# Mutating a nanobody against ferrous iron transport protein A

The target is ferrous iron transport protein A, a small bacterial protein involved in iron uptake. The site combines a helical surface with an exposed strand edge.

Target sequence: MNSESFNPAHLMPLSLIPTGHSVVLRRVGAGDGIASRLAAMGVLPGTTIEVRHNDRHGPIILGVNGGRVMLGRGMASKMSVQDS

Starting nanobody: QVQLQESGGGLVQPGGSLRLSCAASGLPLSLFDASWYRQAPGKERELVATTYSSDGSTQYADSVKGRFTISRDNAKNTVSLQMNSLKPEDTAVYYCNLNNPGPDFVIEYWGQGTQVTVSS

Here is the predicted structure of the unmutated complex.
């Protein structure tokens, strides 16, 4: 019962968001230190992310707060975003 | 909200001096390598100077060594570029850059740029 109530609509892995789309970061499911490091560097839940490059095979390039983040697909798959 | 705001650009005569400043907000500068880049019209953007967060060391392009000095003030969250003995070839838009490479991700921020014009 509880697991079904916590499946809100529109949450997706960042790894599935196409080039040119903007989404809102909701959760970072990667290890404890990684979420904290992202937050310290200006990337926290509620942040708008623009996907600048995702060809579905290599690293993903994001625009965040006027900055640029490059990350692997494994990490992108652990970041939950809301399609807006 | 992360922002990098450059200031200190302008018009100066050859042999003059300018001091560029880059104020970072929304992040602690101490976590980033900080650099100044420049781009003249019709040319590729080039690295001018870097100050590394790991050990505080600095690196300069050969064309500016002895004339330019990069410095950081982590308490004020600013990085500066003192430019002395300016030459016409130093004319460019100067950009502040913060970079943190890491094993899980690389994050980079750019400022909007400030124009430096060296002309008689």
């Amino acid at each position: 019962m509880n697991s079904e109530s916590f499946n809100p609509a529109h949450l997706m892995p960042l790894s599935l968001i196409p080039t040119g789309h903007s989404v809102v970061l909701r959760r970072v499911g990667a290890g404890d230190g990684i979420a904290s490091r992202l937050a310290a560097m200006g990337v926290l839940p509620g942040t708008t992310i623009e996907v600048r490059h995702n060809d579905r095979h290599g690293p993903i390039i994001l625009g965040v707060n006027g900055g640029r983040v490059m990350l692997g697909r494994g990490m992108a798959s652990k970041m939950s975003v809301q399609d807006s | 909200q992360v922002q990098l705001q450059e200031s200190g650009g302008g018009l100066v005569q050859p042999g003059g001096s300018l001091r560029l400043s880059c104020a970072a907000s929304g992040l602690p500068l101490s976590l980033f390598d900080a650099s100044w880049y420049r781009q003249a019209p019709g040319k590729e953007r080039e690295l001018v100077a870097t100050t590394y967060s790991s050990d505080g060391s600095t690196q300069y392009a050969d064309s500016v060594k002895g004339r330019f000095t990069i410095s950081r003030d982590n308490a004020k969250n600013t990085v500066s570029l003192q430019m002395n003995s300016l030459k016409p070839e130093d004319t460019a838009v100067y950009y502040c850059n913060l970079n943190n490479p890491g094993p899980d991700f690389v994050i980079e921020y750019w400022g909007q740029g400030t124009q430096v014009t060296v002309s008689s």

All structures and binding effects here are computed, not measured. Numbering is sequential along each chain, without an antibody scheme.

At the start, the nanobody's CDR3 pairs with the backbone of target R68 and M70 and reaches across to target I34, R37, L38 and M41 in the helix. CDR1 rests on target A40 and M41.

## L27→G, N100→K and I107→V

The predicted effect of these three mutations on binding is severely detrimental, so the starting design remains the current lead. Binder L27 grazes target A40 and M41, binder N100 hydrogen-bonds to target R37, and binder I107 lies against target M41 and V69. The mutant cannot be placed reliably. Lysine near an arginine may be repelled, but no single mutation can be blamed.

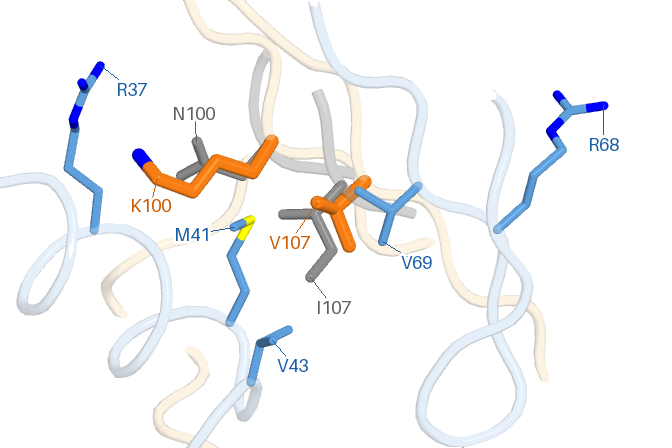
I107→V and N100→K near target R37, M41 and V69, with old side chains gray, new ones orange and target residues blue. In every panel, a dashed line is a polar contact in that particular model; the discussion ignores those that don't recur across predictions.

## I107→G

Modelling says I107→G greatly weakens the interface, and it is dropped. No convincing binding mode remains. Glycine removes the side chain that covers target M41 and V69, probably leaving a cavity and loosening the CDR3 backbone.

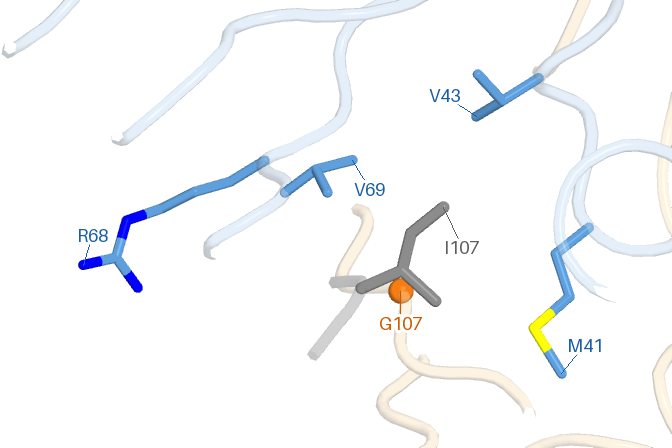
I107→G laid onto the earlier design's pose, near target M41 and V69.

## I107→V

One would expect the I107→V mutant to bind more tightly, and it becomes the current lead. Valine keeps the contacts with target M41 and V69 using one carbon fewer. The space seems to need a branched hydrophobic group while fitting the smaller one more comfortably. The first mutant's loss therefore probably involves its other two mutations.

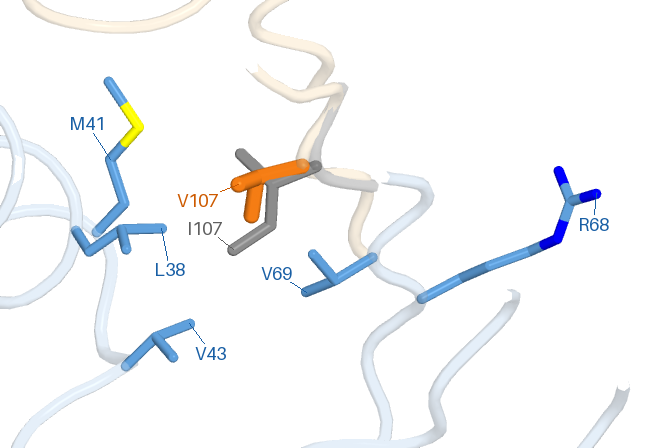
I107→V near target L38, M41 and V69.

## N100→V, V107→Y, E108→D and Y109→E

The computed effect of this set is strongly unfavorable, and the current lead stays. The four original side chains engage target M41, N65, G67, R68 and V69, whereas the mutant has no dependable orientation. Tyrosine may crowd binder position 107, and glutamate at 109 swaps a packed ring for a charge, but their effects cannot be separated.

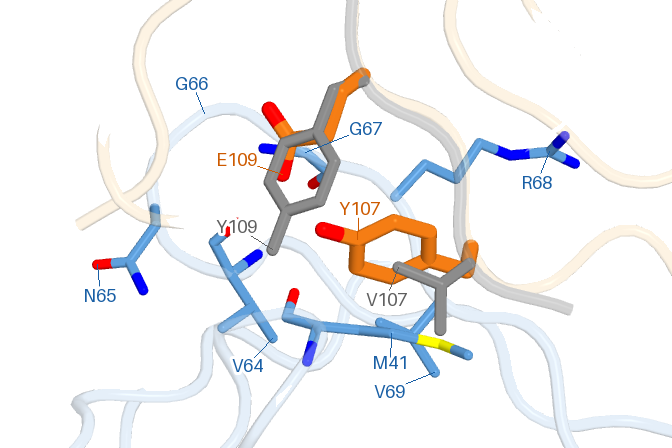
V107→Y and Y109→E laid onto the earlier design's pose, near target M41, N65, G67 and V69.

## Y109→V

In the model, Y109→V sharply weakens the interface and is not kept. Binder Y109 links both halves of the site, hydrogen-bonding to the backbone of target M41 while leaning on target N65 and G67. Valine has neither the reach nor the hydroxyl, which plausibly explains why no well-defined complex emerges.

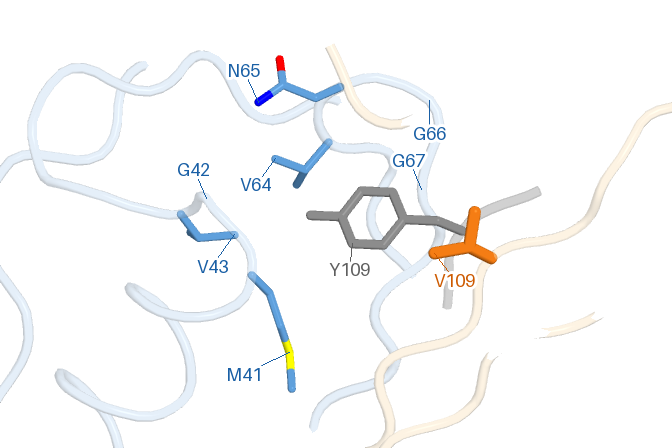
Y109→V near target M41, N65 and G67.

## V106→S

The V106→S mutant is expected to bind more weakly than the current lead and is set aside. The backbone hydrogen bond with target M70 survives, but the packing against that methionine goes. Binder D104 gains a backbone bond with target G72, and binder F105 adds contacts with target V69 and M75, without making up the loss. Serine may be too small, and it favors strands less than valine does.

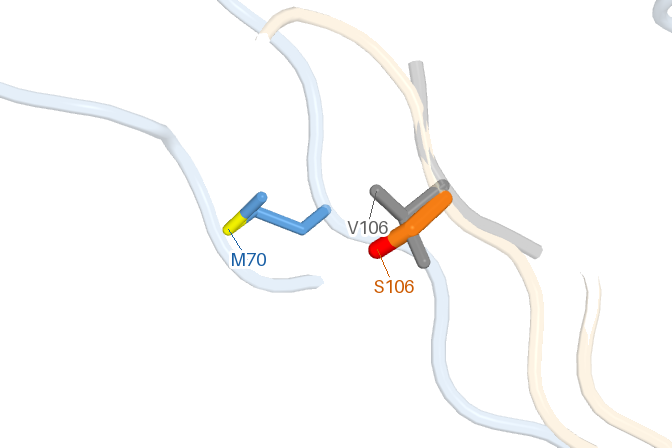
V106→S beside target M70.

## L27→N, L31→G and F105→L

The predicted effect here is very damaging, and none of the three is kept. In the current lead, binder L31 touches target A40, binder L27 brushes it, and binder F105 nestles among target I34, R37, L38, M41 and L71. The mutant finds no trustworthy placement, perhaps because both loops lose hydrophobic surface at once.

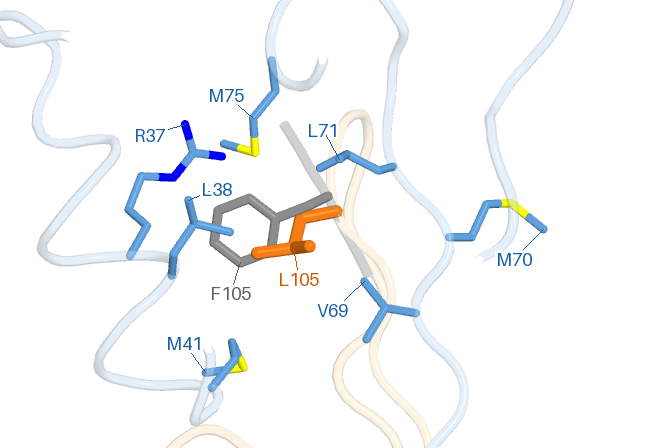
F105→L near target R37, L38, M41 and L71.

## F105→I

Modelling says F105→I weakens the interface, so phenylalanine stays. Isoleucine retains target L38 and L71 and picks up M75, but lets go of target I34, R37 and M41. A new backbone bond between binder D104 and target G72 does not compensate. The broad ring appears better able to span helix and strand.

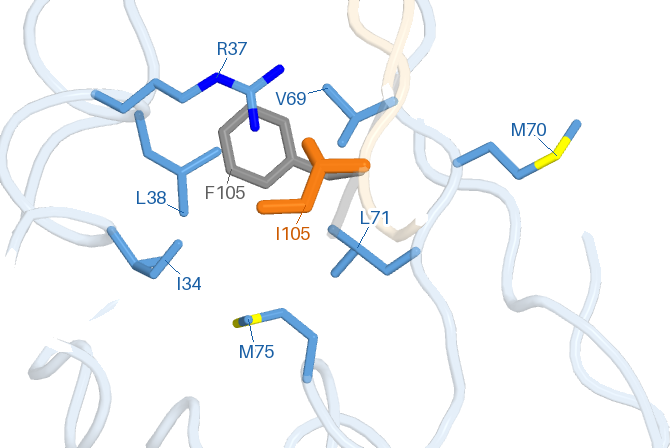
F105→I near target I34, R37, L38, L71 and M75.

## E108→Q

One would expect weaker binding from E108→Q, and the current lead is unchanged. Glutamine keeps the backbone hydrogen bond with target R68 but loses the salt bridge to it. Since the side chains are nearly the same shape, charge is the likely difference in this background.

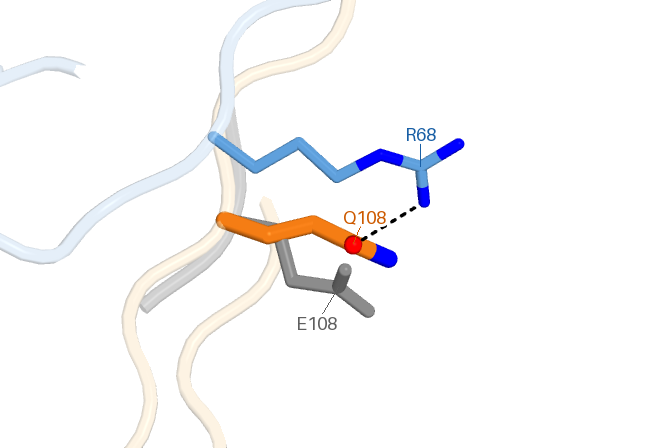
E108→Q beside target R68.

## P28→I, S54→I, G102→S and D104→E

The computed effect of these four is favorable, and all pass into the current lead. Binder P28 only skims target A40; isoleucine packs against it and forms a backbone hydrogen bond, plausibly using the amide hydrogen that proline lacks. Neighboring binder L27 now settles on target M41.

In CDR3, S102 gains a hydrogen bond to target R37, and the longer E104 forms a salt bridge with that arginine while still touching target I34 and M75. Position 54 in CDR2 makes no lasting contact before or after. Several gains could contribute, and none is isolated.

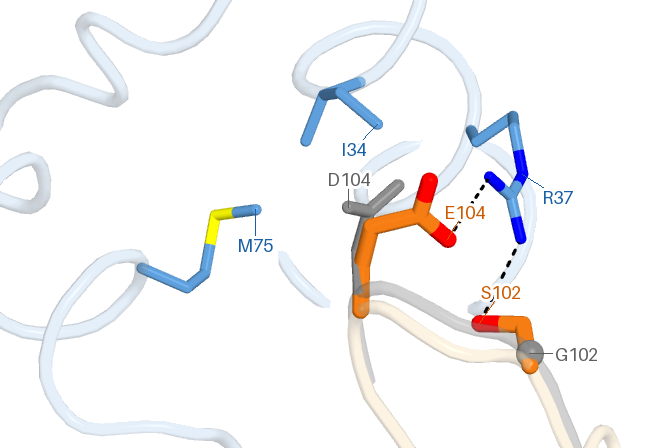
D104→E and G102→S near target I34, R37 and M75.

## I28→P, N100→P and E108→S

The model has this trio weakening the interface drastically, and it is discarded. Binder I28 and E108 make backbone bonds with target A40 and R68, respectively, although the E108 salt bridge is already absent from the current lead. Binder N100 rests on target M41. The mutant's position is uncertain, possibly because the prolines remove backbone donors and constrain both loops.

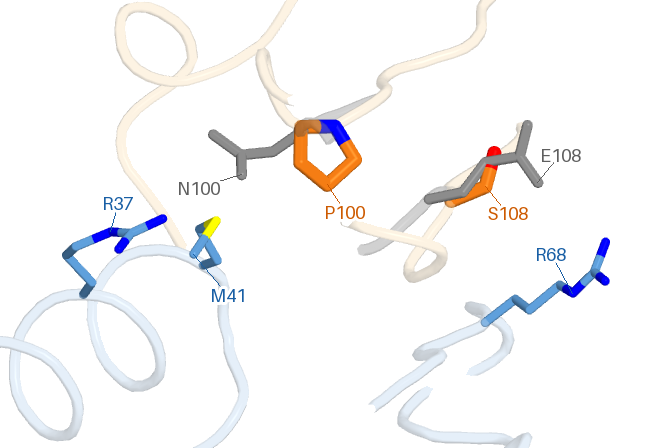
E108→S and N100→P laid onto the earlier design's pose, near target R37, M41 and R68.

## Y52→K, N99→L and V106→T

This mutant is expected to bind more tightly and becomes the current lead. Binder positions 52 in CDR2 and 99 in CDR3 have no consistent target contact in either form. Binder T106 keeps the backbone bond with target M70 but loses the packing, as serine does. Threonine's branching may preserve the strand shape better than serine, but the contacts do not explain the gain.

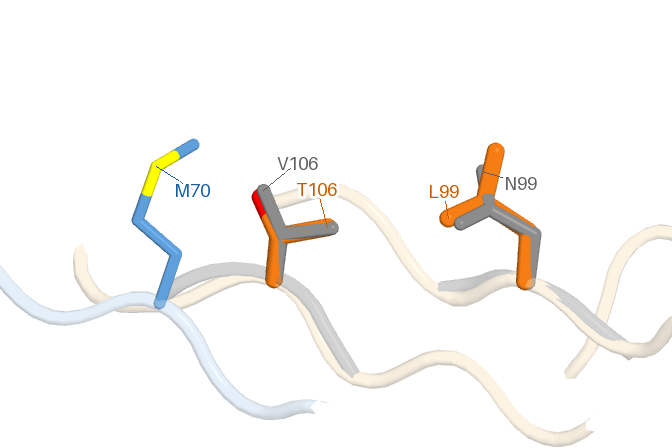
V106→T and N99→L, shown with target M70.

## P101→D

The predicted effect of P101→D is favorable, and it is carried forward. Neither residue steadily touches the target from this CDR3 position, yet binder T106 now packs against target M70. The benefit may be indirect, with the loop settling differently once the proline is gone.

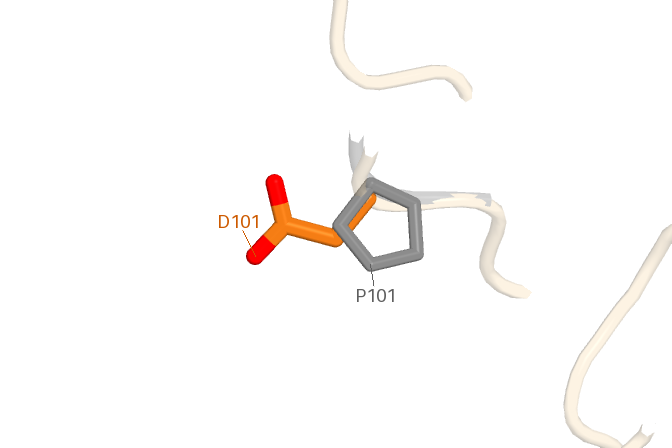
P101→D, with no target residue close enough to draw.

## I28→V, S102→G and E108→D

Modelling says these mutations weaken the interface, so the current lead holds. Binder V28 preserves both interactions with target A40, and binder D108 keeps the backbone bond with target R68 while restoring a salt bridge. Binder G102, however, gives up the hydrogen bond to target R37. That loss is a reasonable suspect, though it is not tested alone.

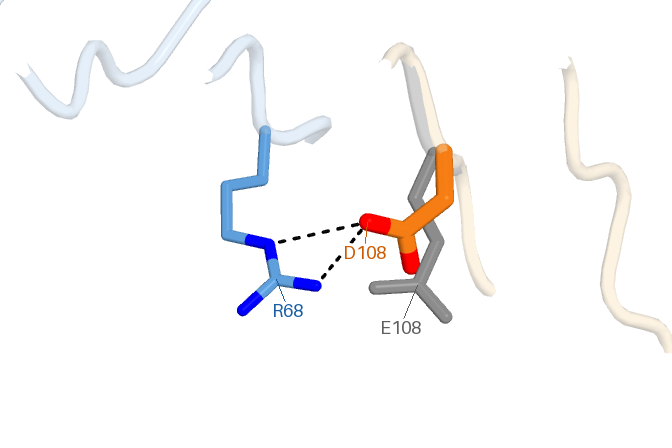
E108→D beside target R68.

## L27→K, I28→R, E104→D and E108→P

One would expect far weaker binding from this mutant, and it is not retained. No reliable complex is found. Charged residues replace the CDR3-adjacent hydrophobic pair in CDR1 that covers target A40 and M41, the shorter aspartate may fall short of target R37, and proline may disrupt backbone pairing with target R68. Any of these could contribute.

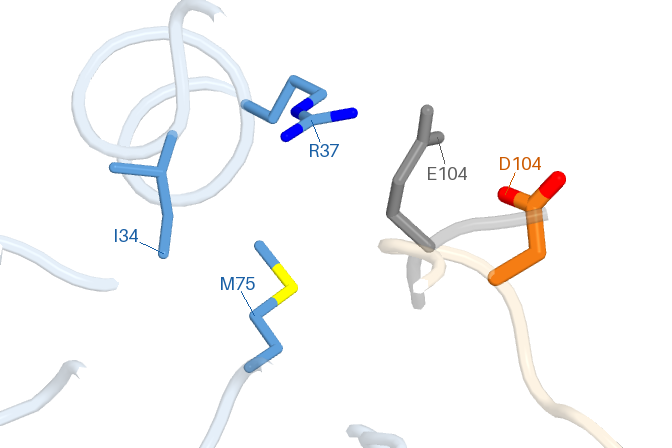
E104→D near target I34, R37 and M75.

## F32→Y

The computed effect of F32→Y in CDR1 is strongly detrimental, and phenylalanine stays. Tyrosine still lies against target M41 and even adds a hydrogen bond to its backbone, so the contacts do not account for the loss. Burying the hydroxyl may cost more in desolvation or crowding than the bond returns.

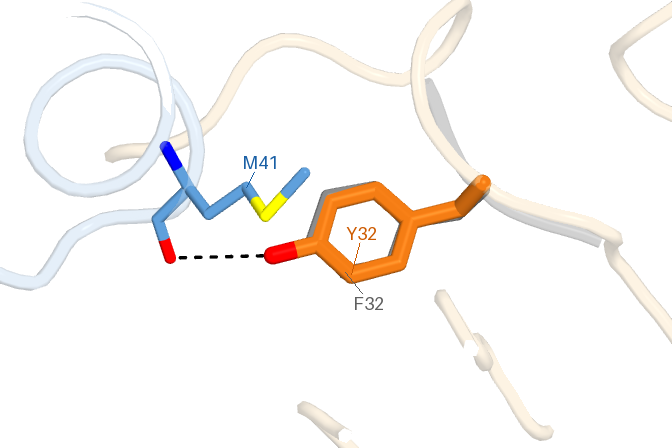
F32→Y beside target M41.

## The resulting design

The best design is the current lead as it stands after P101→D, which also carries P28→I, Y52→K, S54→I, N99→L, G102→S, D104→E, V106→T and I107→V. It is predicted to bind far better than the start, with a confidently modelled interface.

Final sequence: QVQLQESGGGLVQPGGSLRLSCAASGLILSLFDASWYRQAPGKERELVATTKSIDGSTQYADSVKGRFTISRDNAKNTVSLQMNSLKPEDTAVYYCNLLNDSPEFTVEYWGQGTQVTVSS

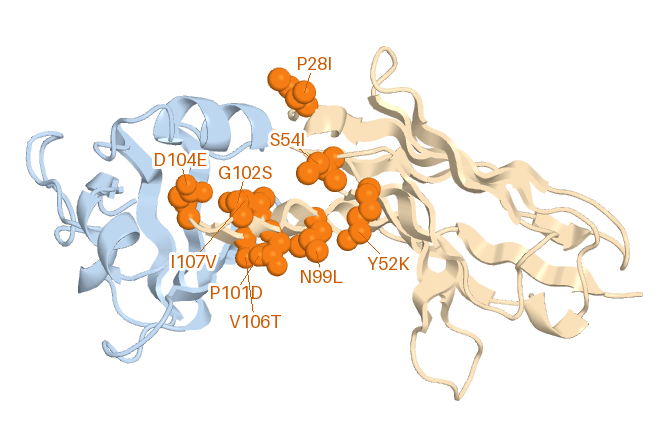
The final complex, with the target pale blue, the binder pale orange and side chains that differ from the start as orange spheres.

## What this target wants

The predictions favor a CDR3 that pairs with the backbone of target M70 and R68 through binder positions 106 and 108. Along that stretch they prefer phenylalanine at 105, branched valine or threonine at 106, compact valine at 107, glutamate at 108 and tyrosine at 109.

On the helix, they favor hydrophobic cover of target A40 and M41 by binder L27, I28, L31 and F32, with binder N100 also against that methionine. Binder S102 and E104 supply polar partners for target R37. Apart from binder F32, this evidence comes from combined mutations.

The predictions argue against stripping side-chain bulk from binder 105, 106 or 109, glycine at 107, and a hydroxyl on the ring at 32. More tentatively, they disfavor charges on the CDR1 contact face and prolines where the backbone bonds to the target.